Nanobody changes against a Marinococcus cupin

A tyrosine on a strand, just ahead of a run of acidic residues, marked the surface examined on the target, a cupin type-2 domain-containing protein from Marinococcus. Every structure and every verdict on binding came from prediction, not measurement.

Target sequence: MKIQSLTQLAPFSGDRMAKEIVFKKNNCKAVVFNFSPGQSLPLHDHPFTQTFALVASGEGLCYTEDENFPIKEGDLIQCGPAEKIGFENNSSSNLSVYVTLVYIEEN

Starting nanobody: QVQLVESGGGLVQAGGSLRLSCAASGITVSYYVMAWYRQDPGKQRALVARIVSLRPPKYDDSVKGRFTISRDNAKNTVHLQMNSLKPEDTAVYYCNARNGRNKEHYWGQGTQVTVSS

Here is the predicted structure of the unmutated complex.
Amino acid sequence: MKIQSLTQLAPFSGDRMAKEIVFKKNNCKAVVFNFSPGQSLPLHDHPFTQTFALVASGEGLCYTEDENFPIKEGDLIQCGPAEKIGFENNSSSNLSVYVTLVYIEEN
Amino acid sequence: QVQLVESGGGLVQAGGSLRLSCAASGITVSYYVMAWYRQDPGKQRALVARIVSLRPPKYDDSVKGRFTISRDNAKNTVHLQMNSLKPEDTAVYYCNARNGRNKEHYWGQGTQVTVSS
Repeated sequence: MKIQSLTQLAPFSGDRMAKEIVFKKNNCKAVVFNFSPGQSLPLHDHPFTQTFALVASGEGLCYTEDENFPIKEGDLIQCGPAEKIGFENNSSSNLSVYVTLVYIEEN
Repeated sequence: QVQLVESGGGLVQAGGSLRLSCAASGITVSYYVMAWYRQDPGKQRALVARIVSLRPPKYDDSVKGRFTISRDNAKNTVHLQMNSLKPEDTAVYYCNARNGRNKEHYWGQGTQVTVSS
């Protein structure tokens, strides 16, 4: 059993959004992304991976190729292997997003 | 109350330039997909340009290299810089705001652009 605190993980920094692997076991990886105002994670996909995300604190934007999705603390996000997703902190406060990645092998 | 107000339209000679502005209230433009559409008489509105988050803007092929969409988050405005204008660019131009969460579309009243030969 492992316990981690989001407030003691990847500090918010000036140059780039902070990323930290919180847990990694078998086909699962848990990651926290911490965004200072104006930071972003570019549009990307995760082949063979189911993504589950929680907005742990703050507010900002989740986006796809063609759409913007305003997000806030407590929001839950699910996207599949072929879906491209990005995050942006377009607010004046810090944004923290906790993400679980579940690798699903293709036959 | 969401309101989009276009300005900057008018009459211009071919080869000239115009800068359209869209002032938004009741929304924050950085949370929305902001776009410019055009409408010809009797036709459906057609996408001219759009901007999604920090990604490069997307343009209709007929305006690529001539038009530039931009967003000023501090002033809560969106612009369309229209260069090298052609008579075919004559239309009513509409500002549009949408997001994927609510699937709501907001439209301005439109601004006329007329390009003479």

Residues were numbered sequentially along each chain. Each step altered the binding loops (CDR1 to CDR3) of the incumbent, the best design so far. The starting nanobody could not be placed reliably on the target.

Arg101Ser, in CDR3, probably impaired binding, according to the prediction. The change traded a long, positive side chain for a short, neutral one. Neither design had a dependable pose, so contacts could not explain the decline, and arginine was kept.

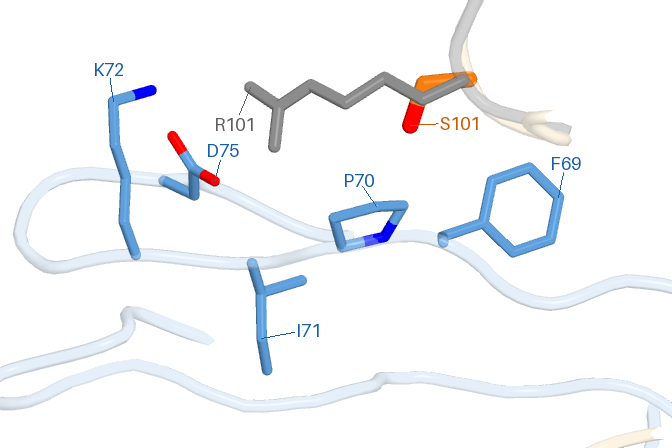
Arg101Ser is shown with the old side chain in gray, the new one in orange, and target Phe69, Pro70, Lys72 and Asp75 in blue. Throughout, dashed lines are the polar contacts of just the one model drawn; a bond that most other predictions lack is treated as absent in the text.

The predicted binding of the Lys58Gly variant paralleled that of the incumbent. Removing this charged CDR2 side chain left the nanobody's placement unresolved, and the change was not carried forward.

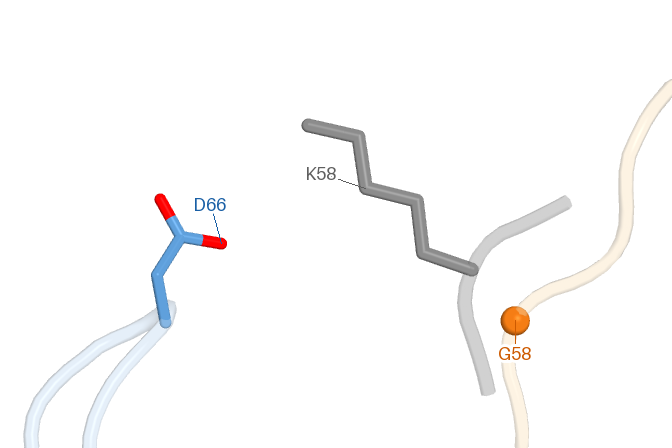
Lys58Gly is shown with target Asp66.

Once Tyr32Leu in CDR1 and Asn102Thr in CDR3 were made together, the binder was predicted to hold the target far more tightly. A well-defined pose emerged, in which the Leu32 backbone hydrogen-bonded to target Asn68 and Thr102 made no consistent contact. The new side chains may have helped the loops settle, but neither change was tested alone, so neither could be credited. The pair became part of the incumbent.

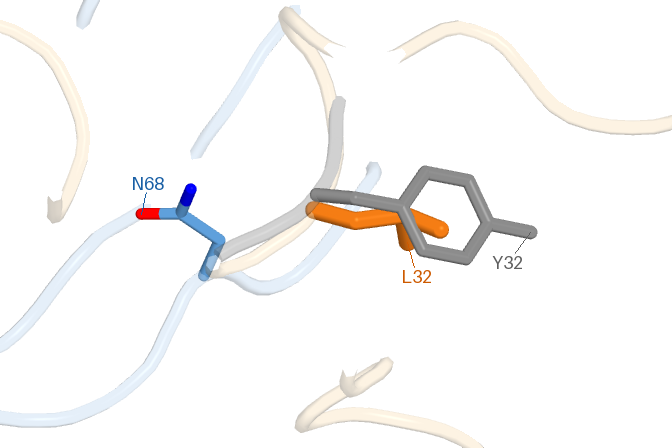
Tyr32Leu is shown with target Asn68.

By the model's reckoning, the Asn99Gly variant was a far weaker binder than the incumbent. Asn99 in CDR3 had rested against target Pro70, whereas the variant had no reliable placement. Glycine presumably both removed that support and loosened the loop. Asparagine stayed.

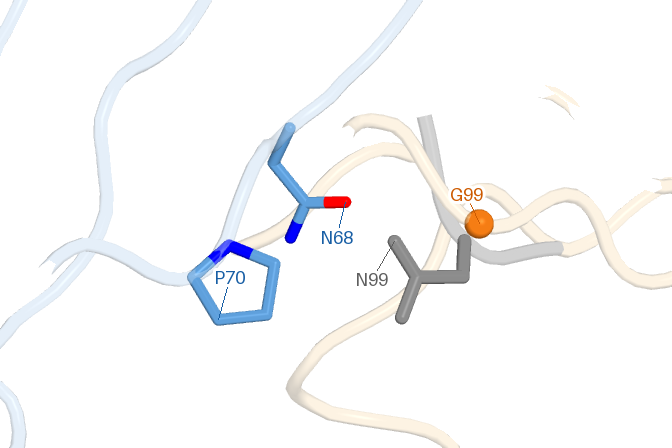
Asn99Gly is shown with target Asn68 and Pro70.

Arg98Tyr was predicted to impair binding severely. This CDR3 arginine had hydrogen-bonded to the backbone of target Asp66 and lain against Glu67, forming a salt bridge with it. With tyrosine the pose became uncertain, suggesting that a neutral ring could not replace a flexible cation beside this acidic loop. Arginine was retained.

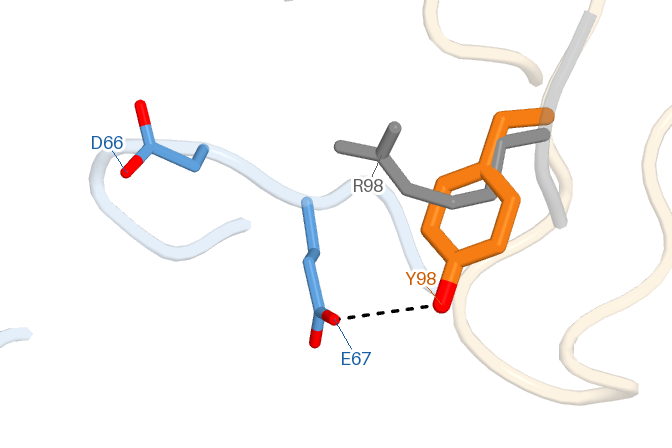
Arg98Tyr is shown with target Asp66 and Glu67.

In modelled binding, the Ser53Ile variant fell far short of the incumbent. Ser53 in CDR2 had touched target Tyr63, hydrogen-bonded to Glu88, and bonded through its backbone to Asn68. Isoleucine gave no trustworthy pose, possibly because it added bulk and lacked the hydroxyl, and it was discarded.

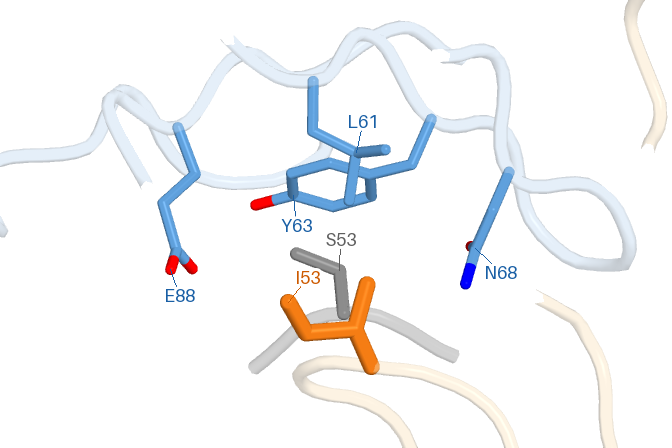
Ser53Ile is shown with target Tyr63, Asn68 and Glu88.

With Arg101Lys in place, the binder was expected to bind about as before. Both side chains hydrogen-bonded to the backbone of target Pro70 and formed a salt bridge with Asp75. Lysine also lay against target Phe69 and Pro70 and avoided arginine's close approach to the like-charged Lys72, without clear benefit. Either cation apparently sufficed, and the incumbent kept arginine.

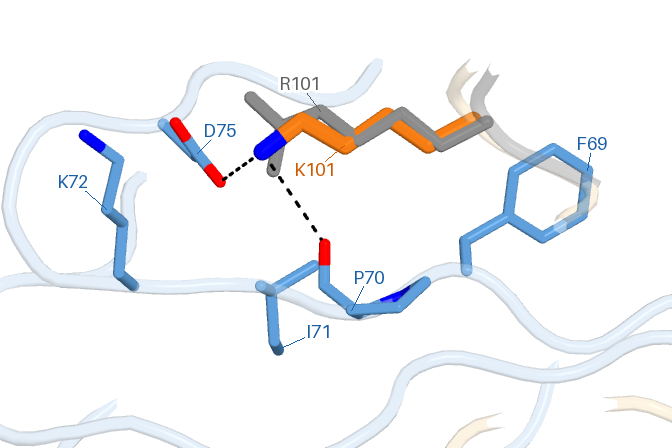
Arg101Lys is shown with target Phe69, Pro70, Lys72 and Asp75.

The model rated the Ser53Arg variant a much weaker binder than the incumbent. Serine's contacts with target Tyr63, Asn68 and Glu88 gave way to an unresolved pose. Although a positive charge might suit the nearby glutamate, arginine was probably too large for this position, and serine remained.

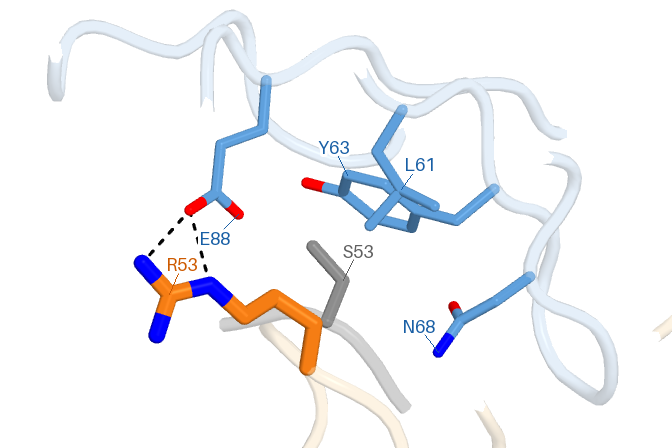
Ser53Arg is shown with target Tyr63, Asn68 and Glu88.

Tyr31Trp, in CDR1, probably improved binding, as computed. Tyrosine had hydrogen-bonded to target Glu59 and covered Gly60, Pro70 and Asn90. Tryptophan gave up the hydrogen bond but lay against all four, while binder Arg101 gained packing with target Pro70. The broader ring seemed worth more than the hydroxyl, and this variant became the incumbent.

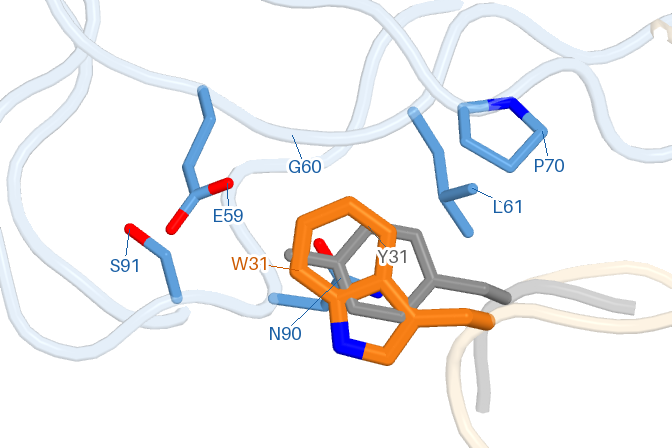
Tyr31Trp is shown with target Glu59, Gly60, Pro70 and Asn90.

The Ser53Gly variant greatly underperformed the incumbent in predicted binding. Glycine only grazed target Asn68 and Glu88, where serine had made hydrogen bonds, and target Tyr63 lost its packing with both this position and binder Val52. Small size alone was evidently not enough, and the change was dropped.

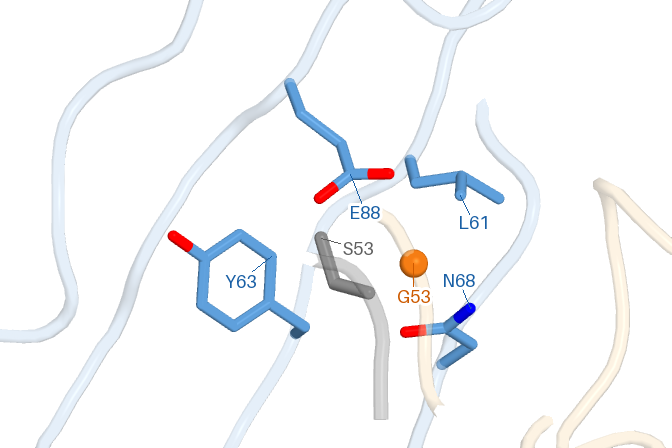
Ser53Gly is shown with target Tyr63, Asn68 and Glu88.

Once Leu54Ile was introduced in CDR2, the binder was predicted to bind more tightly. Leucine had leaned on target Glu88, whereas isoleucine reached Tyr63 as well. Branching closer to the backbone may have fitted the same hydrophobic volume better against the ring. The change joined the incumbent.

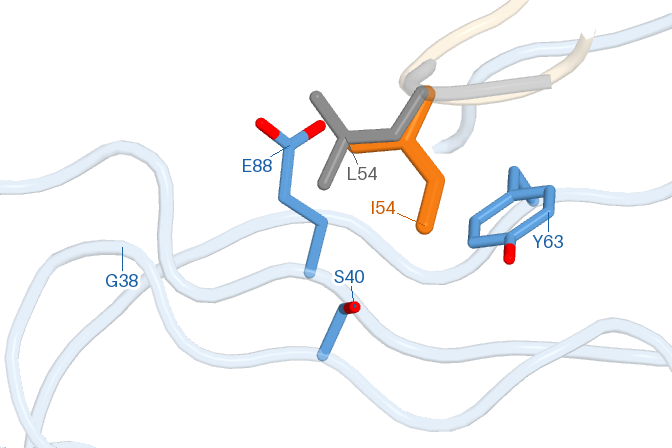
Leu54Ile is shown with target Ser40, Tyr63 and Glu88.

As modelled, the Ser53Thr variant was a far weaker binder than the incumbent. Threonine still touched target Tyr63 and Asn68 and hydrogen-bonded to Glu88, but the backbone bond to Asn68 disappeared. Binder Ser30 and Arg55 also lost hydrogen bonds to target Asn90 and Glu65, respectively, and binder Arg101 left target Phe69. One extra methyl group apparently shifted the wider interface, so serine was kept.

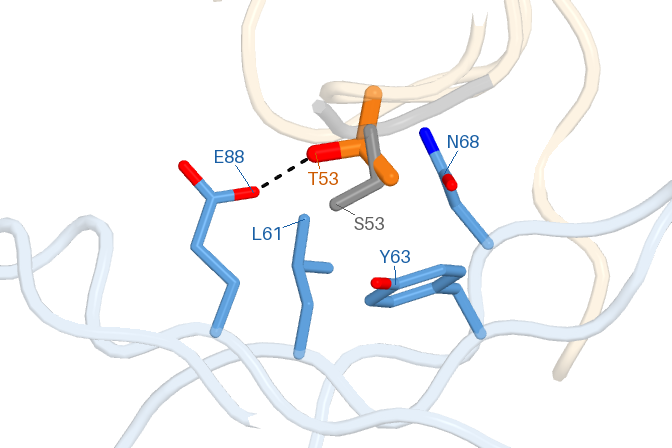
Ser53Thr is shown with target Tyr63, Asn68 and Glu88.

Trp31Thr was expected to impair binding. In the incumbent, tryptophan spanned target Glu59, Gly60, Leu61, Pro70 and Asn90, while threonine merely brushed Leu61, Asn68, Pro70 and Asn90. A new contact between binder Ile54 and target Ser40 did not compensate. The result again pointed to the value of a broad ring, and tryptophan stayed.

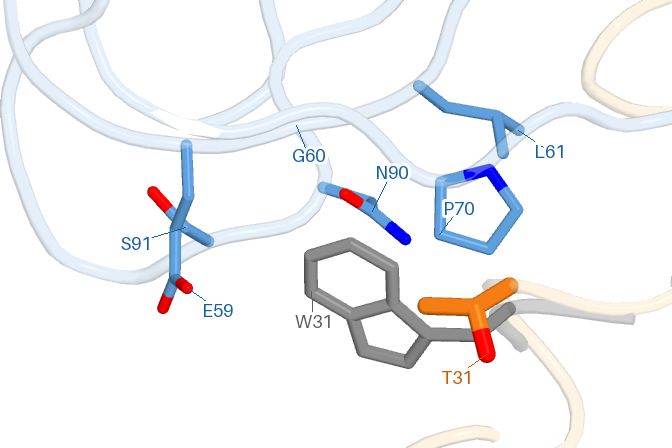
Trp31Thr is shown with target Glu59, Gly60, Leu61, Pro70 and Asn90.

The Ser53Gly variant, now made alongside Ile54, trailed the incumbent by a wide margin in computed binding. This time the backbone bond to target Asn68 survived, but serine's contacts with Tyr63 and Glu88 did not. Binder Trp31, Val52 and Arg101 also lost packing with target Leu61, Tyr63 and Phe69, respectively. The backbone bond appeared insufficient by itself, and the incumbent stood.

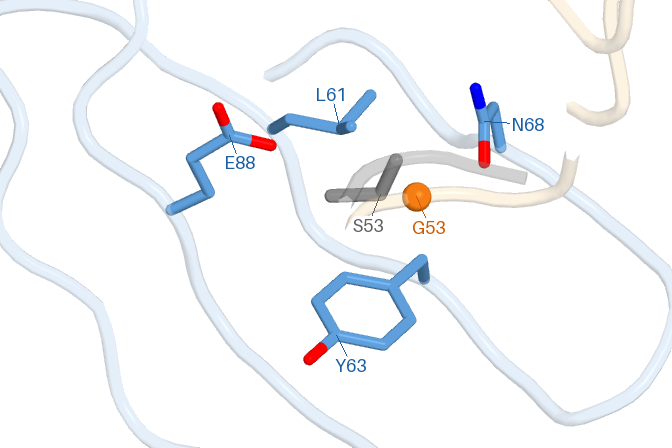
Ser53Gly is shown with target Leu61, Tyr63, Asn68 and Glu88.

Once Ser53Asp and Ile54Pro were made together, the binder was predicted to hold the target far more loosely. Asp53 kept the backbone bond to target Asn68 and Pro54 still met Tyr63, but neither engaged Glu88. Binder Ser30 lost its bond to target Asn90, and Trp31 lifted off target Glu59 and Gly60, despite new hydrogen bonds from binder Trp31, Arg50 and Arg55. Repulsion between aspartate and target Glu88, or proline's constraint on the backbone, could have been responsible. This step did not separate them, and neither change was kept.

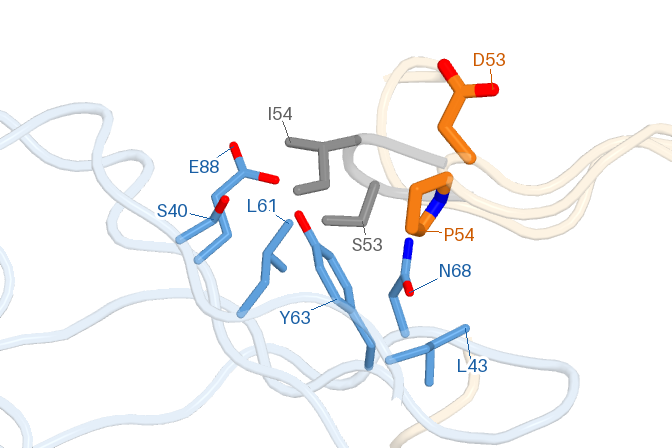
Ser53Asp and Ile54Pro are shown with target Tyr63, Asn68 and Glu88.

By the model's estimate, the Gly100Ser variant was a much weaker binder than the incumbent. Gly100 in CDR3 had formed a backbone-to-backbone hydrogen bond with target Asn68. Serine preserved it, added hydrogen bonds to target Glu67 and Asn68, and pressed against both and Phe69. However, binder Val52, Arg98 and Arg101 lost packing with target Tyr63, Glu67 and Phe69, respectively. A side chain so near the target strand may have pushed other residues away, and glycine was retained.

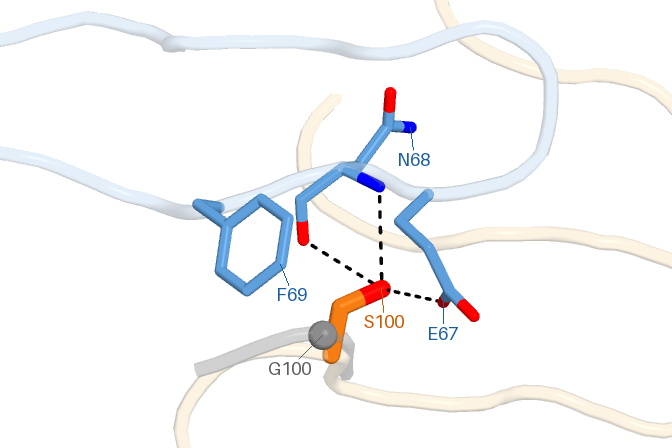
Gly100Ser is shown with target Glu67, Asn68 and Phe69.

The best design overall carried Tyr31Trp, Tyr32Leu, Leu54Ile and Asn102Thr. It had a confidently modelled interface and was predicted to bind far better than the starting nanobody.

Final sequence: QVQLVESGGGLVQAGGSLRLSCAASGITVSWLVMAWYRQDPGKQRALVARIVSIRPPKYDDSVKGRFTISRDNAKNTVHLQMNSLKPEDTAVYYCNARNGRTKEHYWGQGTQVTVSS

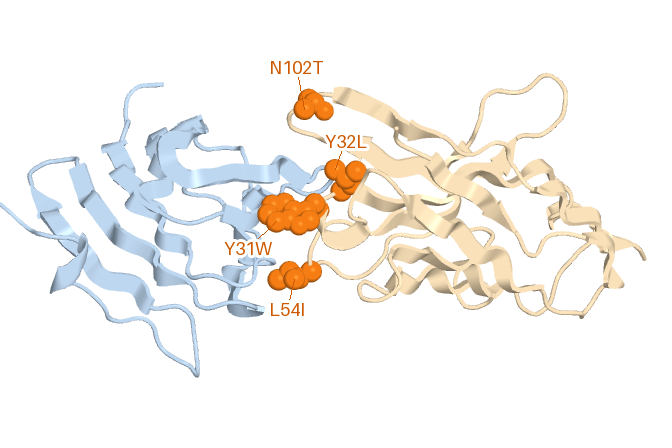
The final complex is shown with the target in pale blue, the binder in pale orange, and the side chains that differ from the start as orange spheres.

The predictions favored a binder that set its backbone against target Asn68, with hydrogen bonds from Leu32, Ser53 and Gly100, one in each loop. Leu32 arrived with Thr102, so the evidence supported them only as a pair. Around this core, the preferred side chains were a broad aromatic at binder position 31 over target Gly60 and Pro70, isoleucine at 54 against target Tyr63 and Glu88, and asparagine rather than glycine at 99 beside target Pro70. At binder position 53, only serine among the residues tried combined the backbone bond to target Asn68 with a hydrogen bond to Glu88.

The predictions also favored positive charges facing the target's acids: binder Arg50 paired with Asp66, although it was never varied, Arg98 with Glu67, and arginine or lysine at 101 with Asp75. They disfavored replacing Ser53, shrinking Trp31, removing the Asn99 side chain, exchanging Arg98 for a neutral ring, and adding even a small side chain at Gly100, where new local contacts came with losses elsewhere in the interface.